# Reading the interface between a nanobody and PuuR

A phenylalanine, presenting its ring from a helix, is the most distinctive residue of this site on PuuR, a DNA-binding transcriptional repressor from Eubacteriales. The binder is a 121-residue nanobody.

Target sequence: MIGKTLRDLRRKKGLSLRRLARETDLSHGFICDIEHGRCKPSIATLIVLANYFEVKPEFFLNTTVVNSDHKPELTGTDGQ

Starting nanobody: QVQLQESGGGLVQPGGSLRLSCAASGRTISKYVFSWFRQAPGKEREFVAVADWSRGLIFYADSVQGRFTVSRDDAKNTVYLQMNSLKPEDTAVYYCAIDIGDPNRRSSIYWGQGTQVTVSA

Modelled complex:
């Protein structure tokens, strides 16, 4: 869910993964992992992304944090 | 590990105020992102407020903007949610959460047990 949304926002602005990484001070590999659903970003990451794309933070936070609460995604994933 | 304990909930009339507290143990609150969520009966848990203290970014849900304020007391390792001009639709169990993940790291969220806020005549 968050991964598709992030990719759509990035493509709408015409950004490569590398360009987005530079402009948000995030790792290129980390953004790639988020877009492919390989890891769940921290709330800090979600705030950075929401601020960058000028979207309401509650959009990301409601969909991501609510899903974590009902469906834990911490087991067996990379990103650490 | 982090433990969070919410307090300060209760019954209040419309237009009233309450201050919720979220006391943290195990971690210093000023380094991490704190959030408040709420869940009304029959509804999904929804975002209320978030504070990224290290970057100075604080955001509120549109439904509470201008009425709720997040603050902290570092000496007590406690985060507060000041709720003013309360409405019946603010009735919910309120949860605080800390995410000890940083940017470029995966989420690691700890939740409190919740405190009930009821706004009714």
């Amino acid at each position: 869910m968050i991964g598709k949304t992030l990719r759509d926002l990035r493509r709408k602005k015409g950004l490569s993964l590398r360009r987005l990484a530079r402009e948000t001070d995030l790792s290129h590999g980390f953004i790639c992992d988020i877009e492919h659903g390989r890891c769940k970003p921290s709330i800090a990451t979600l705030i950075v992304l929401a601020n960058y794309f000028e979207v309401k933070p509650e959009f990301f936070l409601n969909t991501t944090v609510v899903n974590s609460d009902h469906k834990p995604e911490l087991t067996g994933t990379d990103g650490q | 590990q982090v433990q969070l304990q919410e307090s300060g909930g209760g019954l209040v009339q419309p237009g009233g105020s309450l201050r919720l507290s979220c006391a943290a143990s195990g971690r210093t609150i000023s380094k991490y992102v704190f959030s408040w969520f709420r869940q009304a009966p029959g509804k999904e848990r929804e975002f209320v407020a978030v504070a990224d203290w290290s970057r100075g970014l604080i955001f509120y849900a549109d439904s509470v903007q201008g009425r709720f304020t997040v603050s902290r007391d570092d000496a007590k390792n406690t985060v507060y949610l000041q709720m003013n001009s309360l409405k019946p639709e603010d009735t919910a169990v309120y949860y605080c959460a800390i995410d000890i993940g940083d940017p470029n790291r995966r989420s690691s969220i700890y939740w409190g047990q919740g405190t009930q806020v009821t706004v009714s005549a």

Every structure and outcome here is a computed prediction, untested by experiment. Numbering runs sequentially along each chain and follows no antibody scheme.

At the start, the nanobody's CDR3 loop reaches that phenylalanine, F30, and runs along target K40 to A44, while its CDR2 and framework meet target I47, L61 and V65. Each step makes one edit to the template, meaning the best design so far.

## CDR3 along target F30 and the K40 to I43 stretch

Binder N104, in CDR3, rests against target L26 and F30 and hydrogen-bonds to the S27 backbone. Where is N104Q predicted to land relative to the template?

On par, so the template stays. The longer amide keeps target L26 and S27 and bonds to the D25 backbone, but leaves F30. The exchange appears to be an even one.

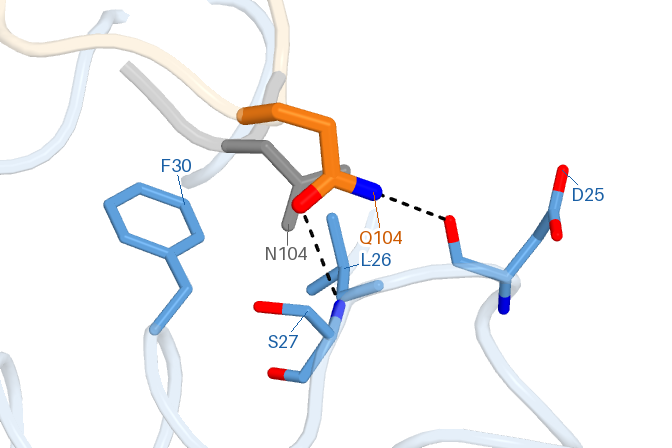
N104Q near target D25, L26, S27 and F30, with the old side chain gray, the new one orange and target residues blue. Dashes in these pictures mark polar contacts in a single prediction; the discussion ignores those that don't recur across predictions.

Binder R106 only grazes target F30, R38, C39, K40 and S42. What happens to predicted binding with R106P?

It improves, and R106P enters the template. Proline settles against target F30. Binder F37 gains target V66 and binder S107 gains target S42, although binder R105 loses its backbone bond to S42. A compact ring that stiffens the loop probably serves better than a mobile positive side chain near the target's own arginine and lysine.

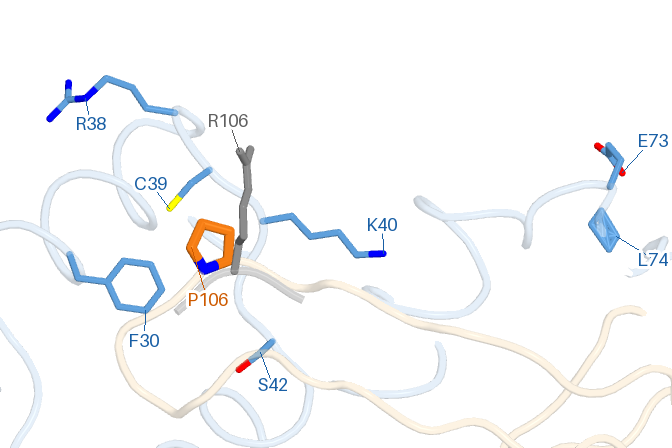
R106P beside target F30, R38, C39, K40 and S42.

Binder D99, early in CDR3, touches target S42 and I43 and hydrogen-bonds to the I43 backbone. Is D99W predicted to be an improvement on the template?

No, it is a step backward and is dropped. The variant has no reliably modelled placement, so its contacts cannot be read. Aspartate is well suited to accepting a bond from a backbone NH at the start of a helix; tryptophan cannot do so and may also be too large.

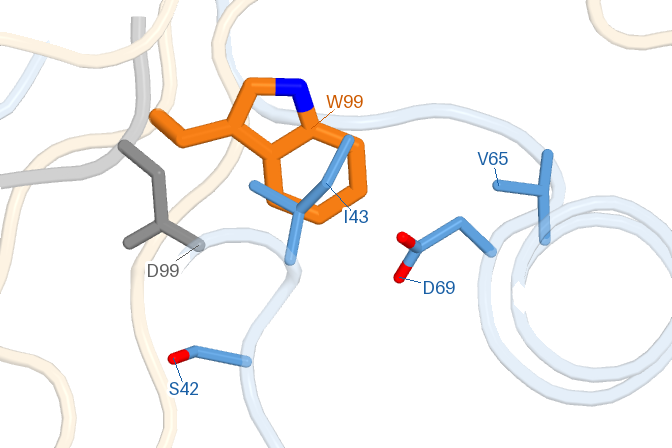
D99W with target S42, I43, V65 and D69.

Binder N104 still meets target L26, S27 and F30. Could N104G boost binding?

No, predicted binding stays level, and asparagine remains. Glycine gives up those contacts and bonds through its backbone to target T45. Binder R105 regains backbone bonding to target S42, while binder P103 loses target T45 and V48 and binder S107 slips off S42. The asparagine side chain seems dispensable when the loop can rearrange.

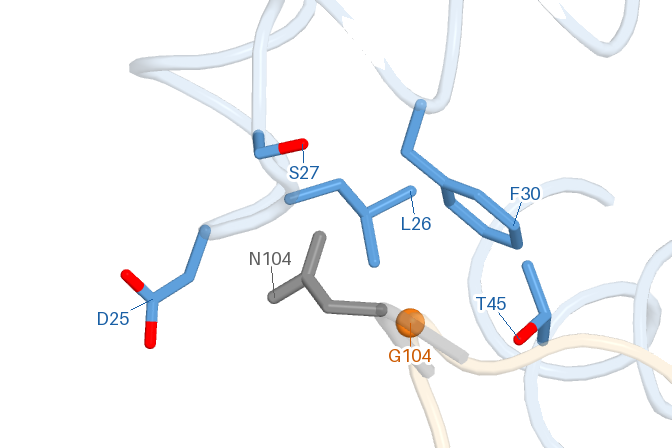
N104G with target D25, L26, S27, F30 and T45.

Binder S107 lies against target K40 and S42 and shares a backbone-to-backbone hydrogen bond with K40. Is S107Y a predicted gain, loss or wash?

A loss, so it is set aside. Tyrosine touches target K40 but keeps neither the backbone bond nor S42, and binder V50 parts from target L61. The broad, rigid ring probably pries the two backbones apart.

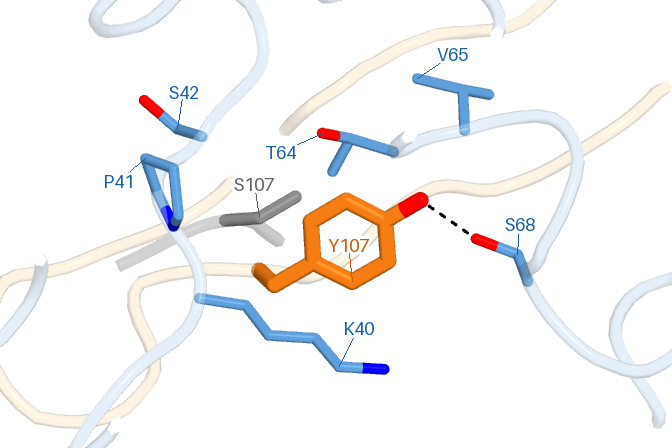
S107Y near target K40, P41, S42 and V65.

Binder I109, late in CDR3, leans on target I43. How does I109M change predicted affinity?

It probably leaves it unchanged, and the template stands. Methionine meets the same I43, and binder R105 picks up a backbone bond to target S42. Either greasy side chain seems adequate.

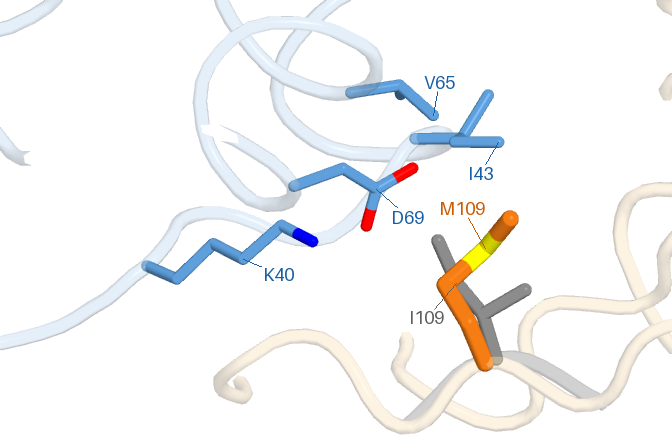
I109M beside target I43 and V65.

Binder S107 still has its backbone bond to target K40 and its contacts with K40 and S42. Where is S107M predicted to land relative to the template?

Above it, and S107M joins R106P. Methionine preserves those interactions and extends to target P41 and V65. Binder R105 bonds to target S42 through its backbone, and the bond to target T45 passes from binder P103 to N104. Unlike tyrosine, a slender, flexible side chain can apparently fill this nonpolar space without disturbing the backbone pairing.

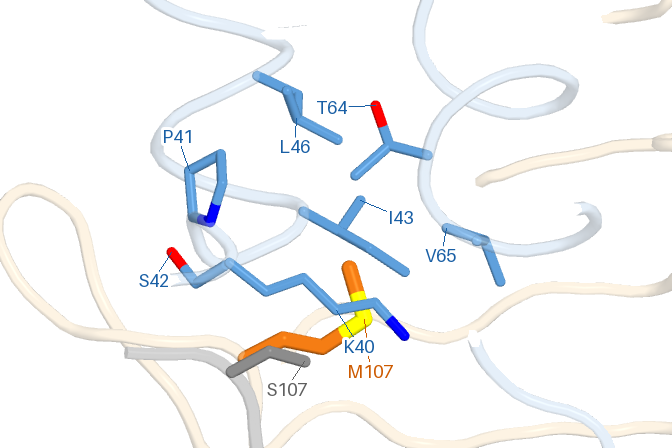
S107M among target K40, P41, S42 and V65.

In this template, binder I109 merely brushes target I43 and V65. What happens to predicted binding with I109P?

It weakens, and isoleucine stays. Proline contacts target I43, but the nanobody shifts on the target. Binder D99 and P103 gain hydrogen bonds to target A44 and T45, respectively, while binder D99 and D102 lose target S42 and binder V50 loses L61. Since methionine was tolerated, proline's backbone constraint is the likely trouble.

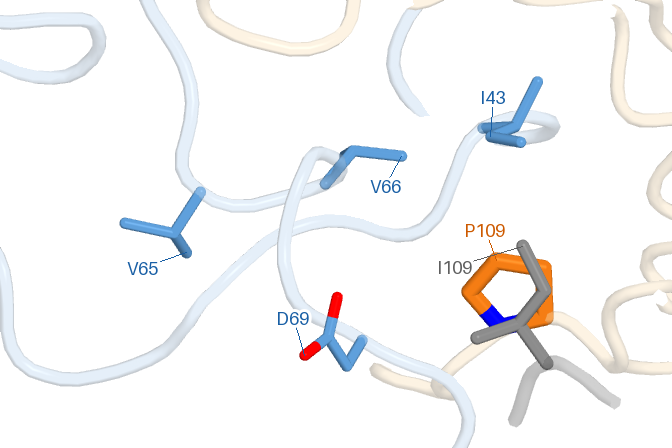
I109P with target I43, V65 and V66.

Binder M107 spans target K40, P41, S42 and V65. Is M107G predicted to be an improvement on the template?

No, it is a step backward, so methionine is kept. Only the backbone bond to target K40 survives at this position. Binder I109 closes on target I43 and V65, and the T45 bond returns to binder P103, but binder R105 lets go of target S42. Backbone pairing alone seems unable to replace the side chain's packing.

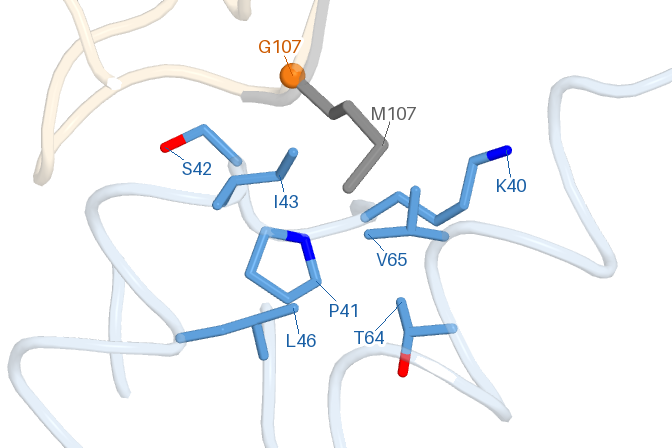
M107G among target K40, P41, S42 and V65.

## CDR3 at the target's tail and the D25 to V48 surface

Binder Y110, at the end of CDR3, touches D78 in the target's tail. Could Y110F boost binding?

No, predicted binding stays level, and tyrosine remains. Phenylalanine makes no consistent contact with the target, which suggests that the tail contributes little here.

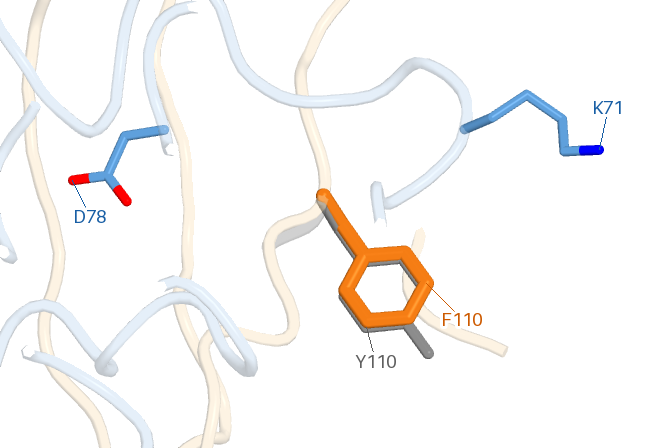
Y110F with target K71 and D78.

Binder P103, in the middle of CDR3, sits against target A44 and V48. Is P103F a predicted gain, loss or wash?

A large gain, and P103F is carried forward with R106P and S107M. Phenylalanine keeps both contacts and adds target D25, L26 and T45. Binder F59 gains contact with target I47, while binder N104 eases away from target S27 and F30. The ring probably covers a largely nonpolar patch that proline was too small to span.

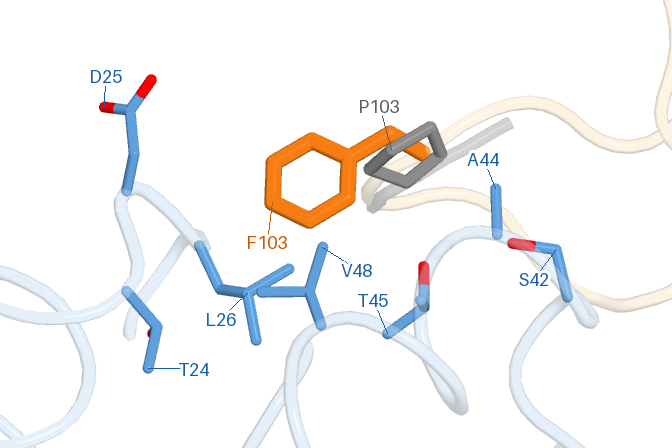
P103F among target D25, L26, A44, T45 and V48.

Binder N104 now touches target L26, bonds to the S27 backbone and uses its own backbone to bond to T45. How does N104R change predicted affinity?

It probably lowers it, so the edit is discarded. Arginine keeps target L26 and T45 and trades the S27 bond for a salt bridge and a hydrogen bond with D25. The contacts do not readily explain the decline, as glycine lost S27 harmlessly in an earlier template. Ordering a long, charged side chain may cost more than the salt bridge returns.

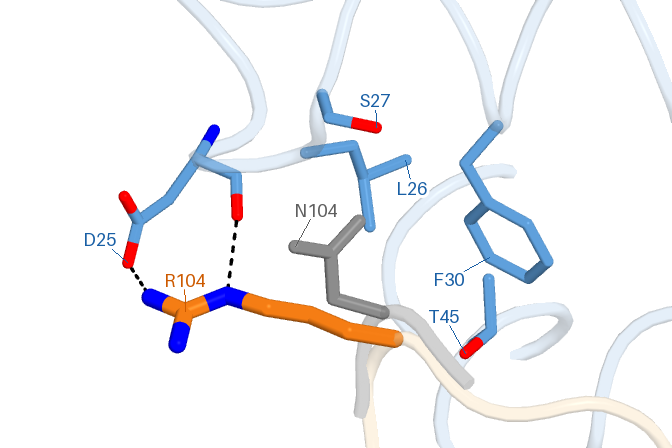
N104R near target D25, L26, S27 and T45.

Binder R105 hydrogen-bonds to target S42 through its backbone. Where is R105N predicted to land relative to the template?

Below it, and arginine is retained. Asparagine makes the same bonds, so the contacts leave this result unexplained.

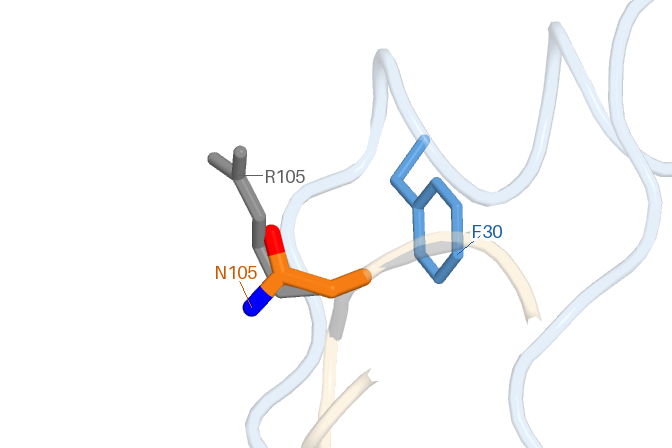
R105N shown with target F30.

## CDR2 against target I47

Binder L57, in CDR2, makes only glancing contact with target I47. What happens to predicted binding with L57Y?

It is roughly unchanged, and leucine stays. Tyrosine lies more fully against target I47, but added contact at this apparently peripheral spot brings no clear benefit.

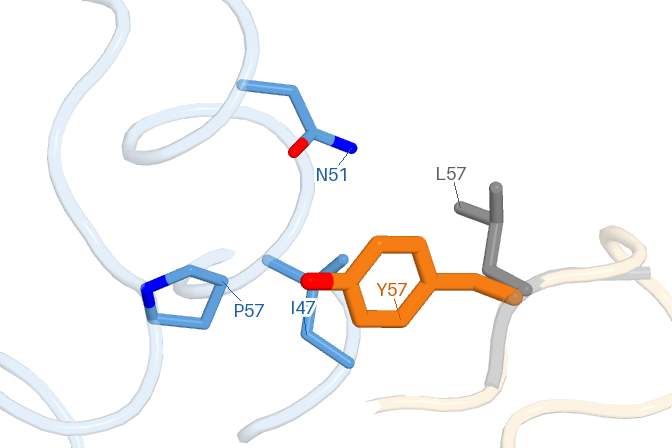
L57Y near target I47, N51 and P57.

Binder F59, also in CDR2, covers target I47 and P57. Is F59I predicted to be an improvement on the template?

No, the two are roughly equal, and the template is unchanged. Isoleucine reaches both residues, although binder V50 loses target L61. A nonpolar side chain seems sufficient, with or without a ring.

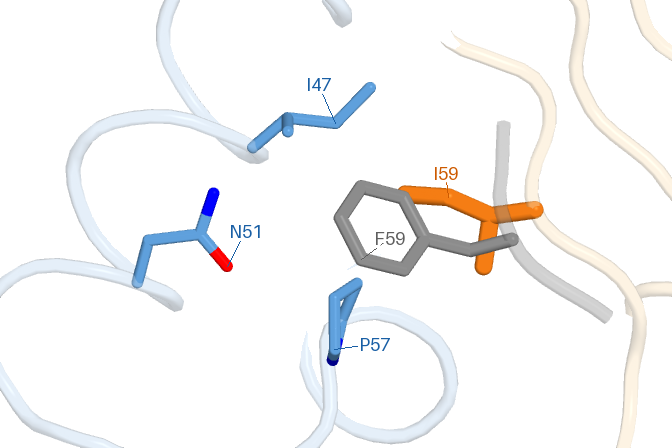
F59I near target I47, N51 and P57.

## CDR3 on either side of target S42

Binder M107 still contacts target K40, P41, S42 and V65, now with F103 in the same loop. Could M107S boost binding?

No, it is predicted to reduce binding sharply, and methionine stays. Serine retains only the contact and backbone bond with target K40, and binder I109 moving against target V65 does not compensate. As with glycine, the likely cause is an unfilled space by target P41 and V65.

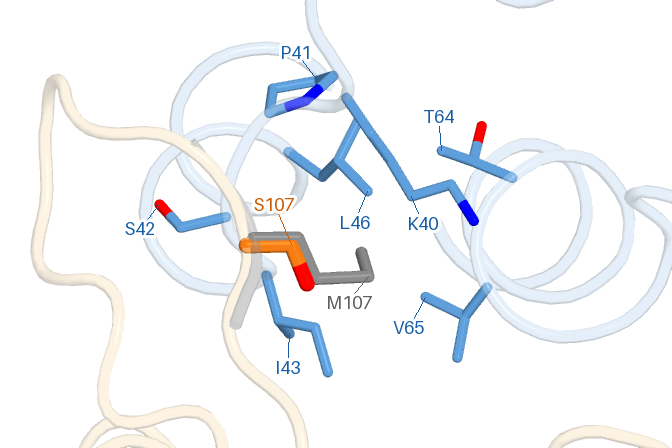
M107S among target K40, P41, S42 and V65.

Binder F103 lies across target D25, L26, A44, T45 and V48. Is F103Y a predicted gain, loss or wash?

A wash, so phenylalanine is kept. Tyrosine holds target L26, T45 and V48 and bonds to the T24 backbone, but gives up D25 and A44. The ring the two residues share is probably what matters.

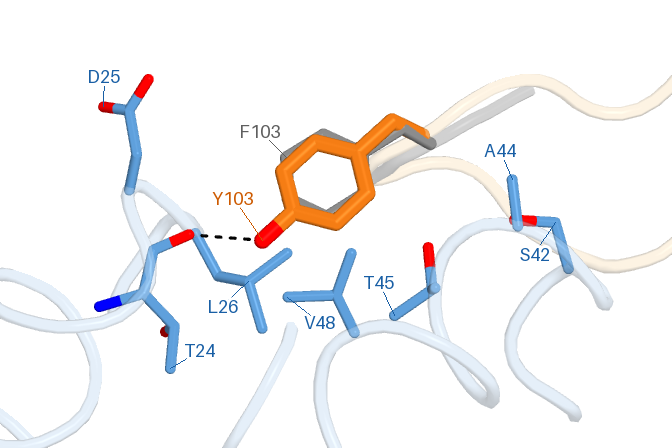
F103Y among target T24, L26, T45 and V48.

## The whole interface

The best design is P103F+R106P+S107M. It is predicted to bind far better than the starting nanobody, and its interface is modelled with confidence.

Final nanobody: QVQLQESGGGLVQPGGSLRLSCAASGRTISKYVFSWFRQAPGKEREFVAVADWSRGLIFYADSVQGRFTVSRDDAKNTVYLQMNSLKPEDTAVYYCAIDIGDFNRPMSIYWGQGTQVTVSA

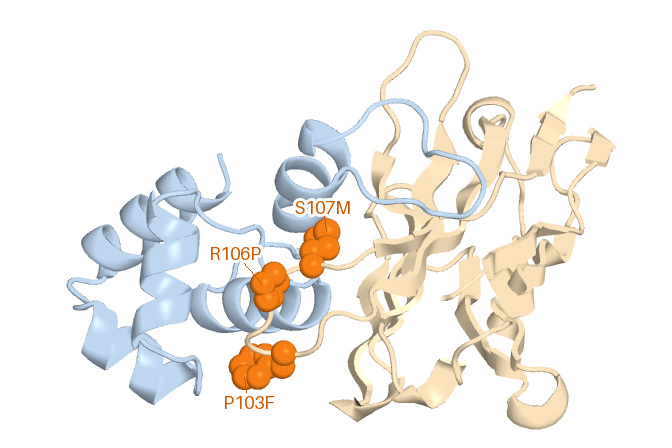
The final complex, with the target pale blue, the binder pale orange and the side chains that differ from the start as orange spheres.

The predictions favor a CDR3 that adds nonpolar cover while keeping its backbone bonds to target K40 and S42. Binder position 103 does best with an aromatic ring over target L26, T45 and V48. Position 106 suits proline against target F30, and position 107 suits flexible methionine reaching target P41 and V65. Binder D99, bonded to the target I43 backbone, is worth keeping, as is binder R105, for less clear reasons.

Binder V33, F37, F47, V50 and W111 supply further nonpolar contacts, and binder D62 forms a salt bridge with target K56, but none was varied. Binder positions 57, 59 and 110 tolerate the substitutions tried without benefiting, as do 104 with glutamine or glycine and 109 with methionine.

The predictions argue against tryptophan at binder position 99, arginine at 104, asparagine at 105, proline at 109, and either a tiny side chain or a bulky tyrosine at 107.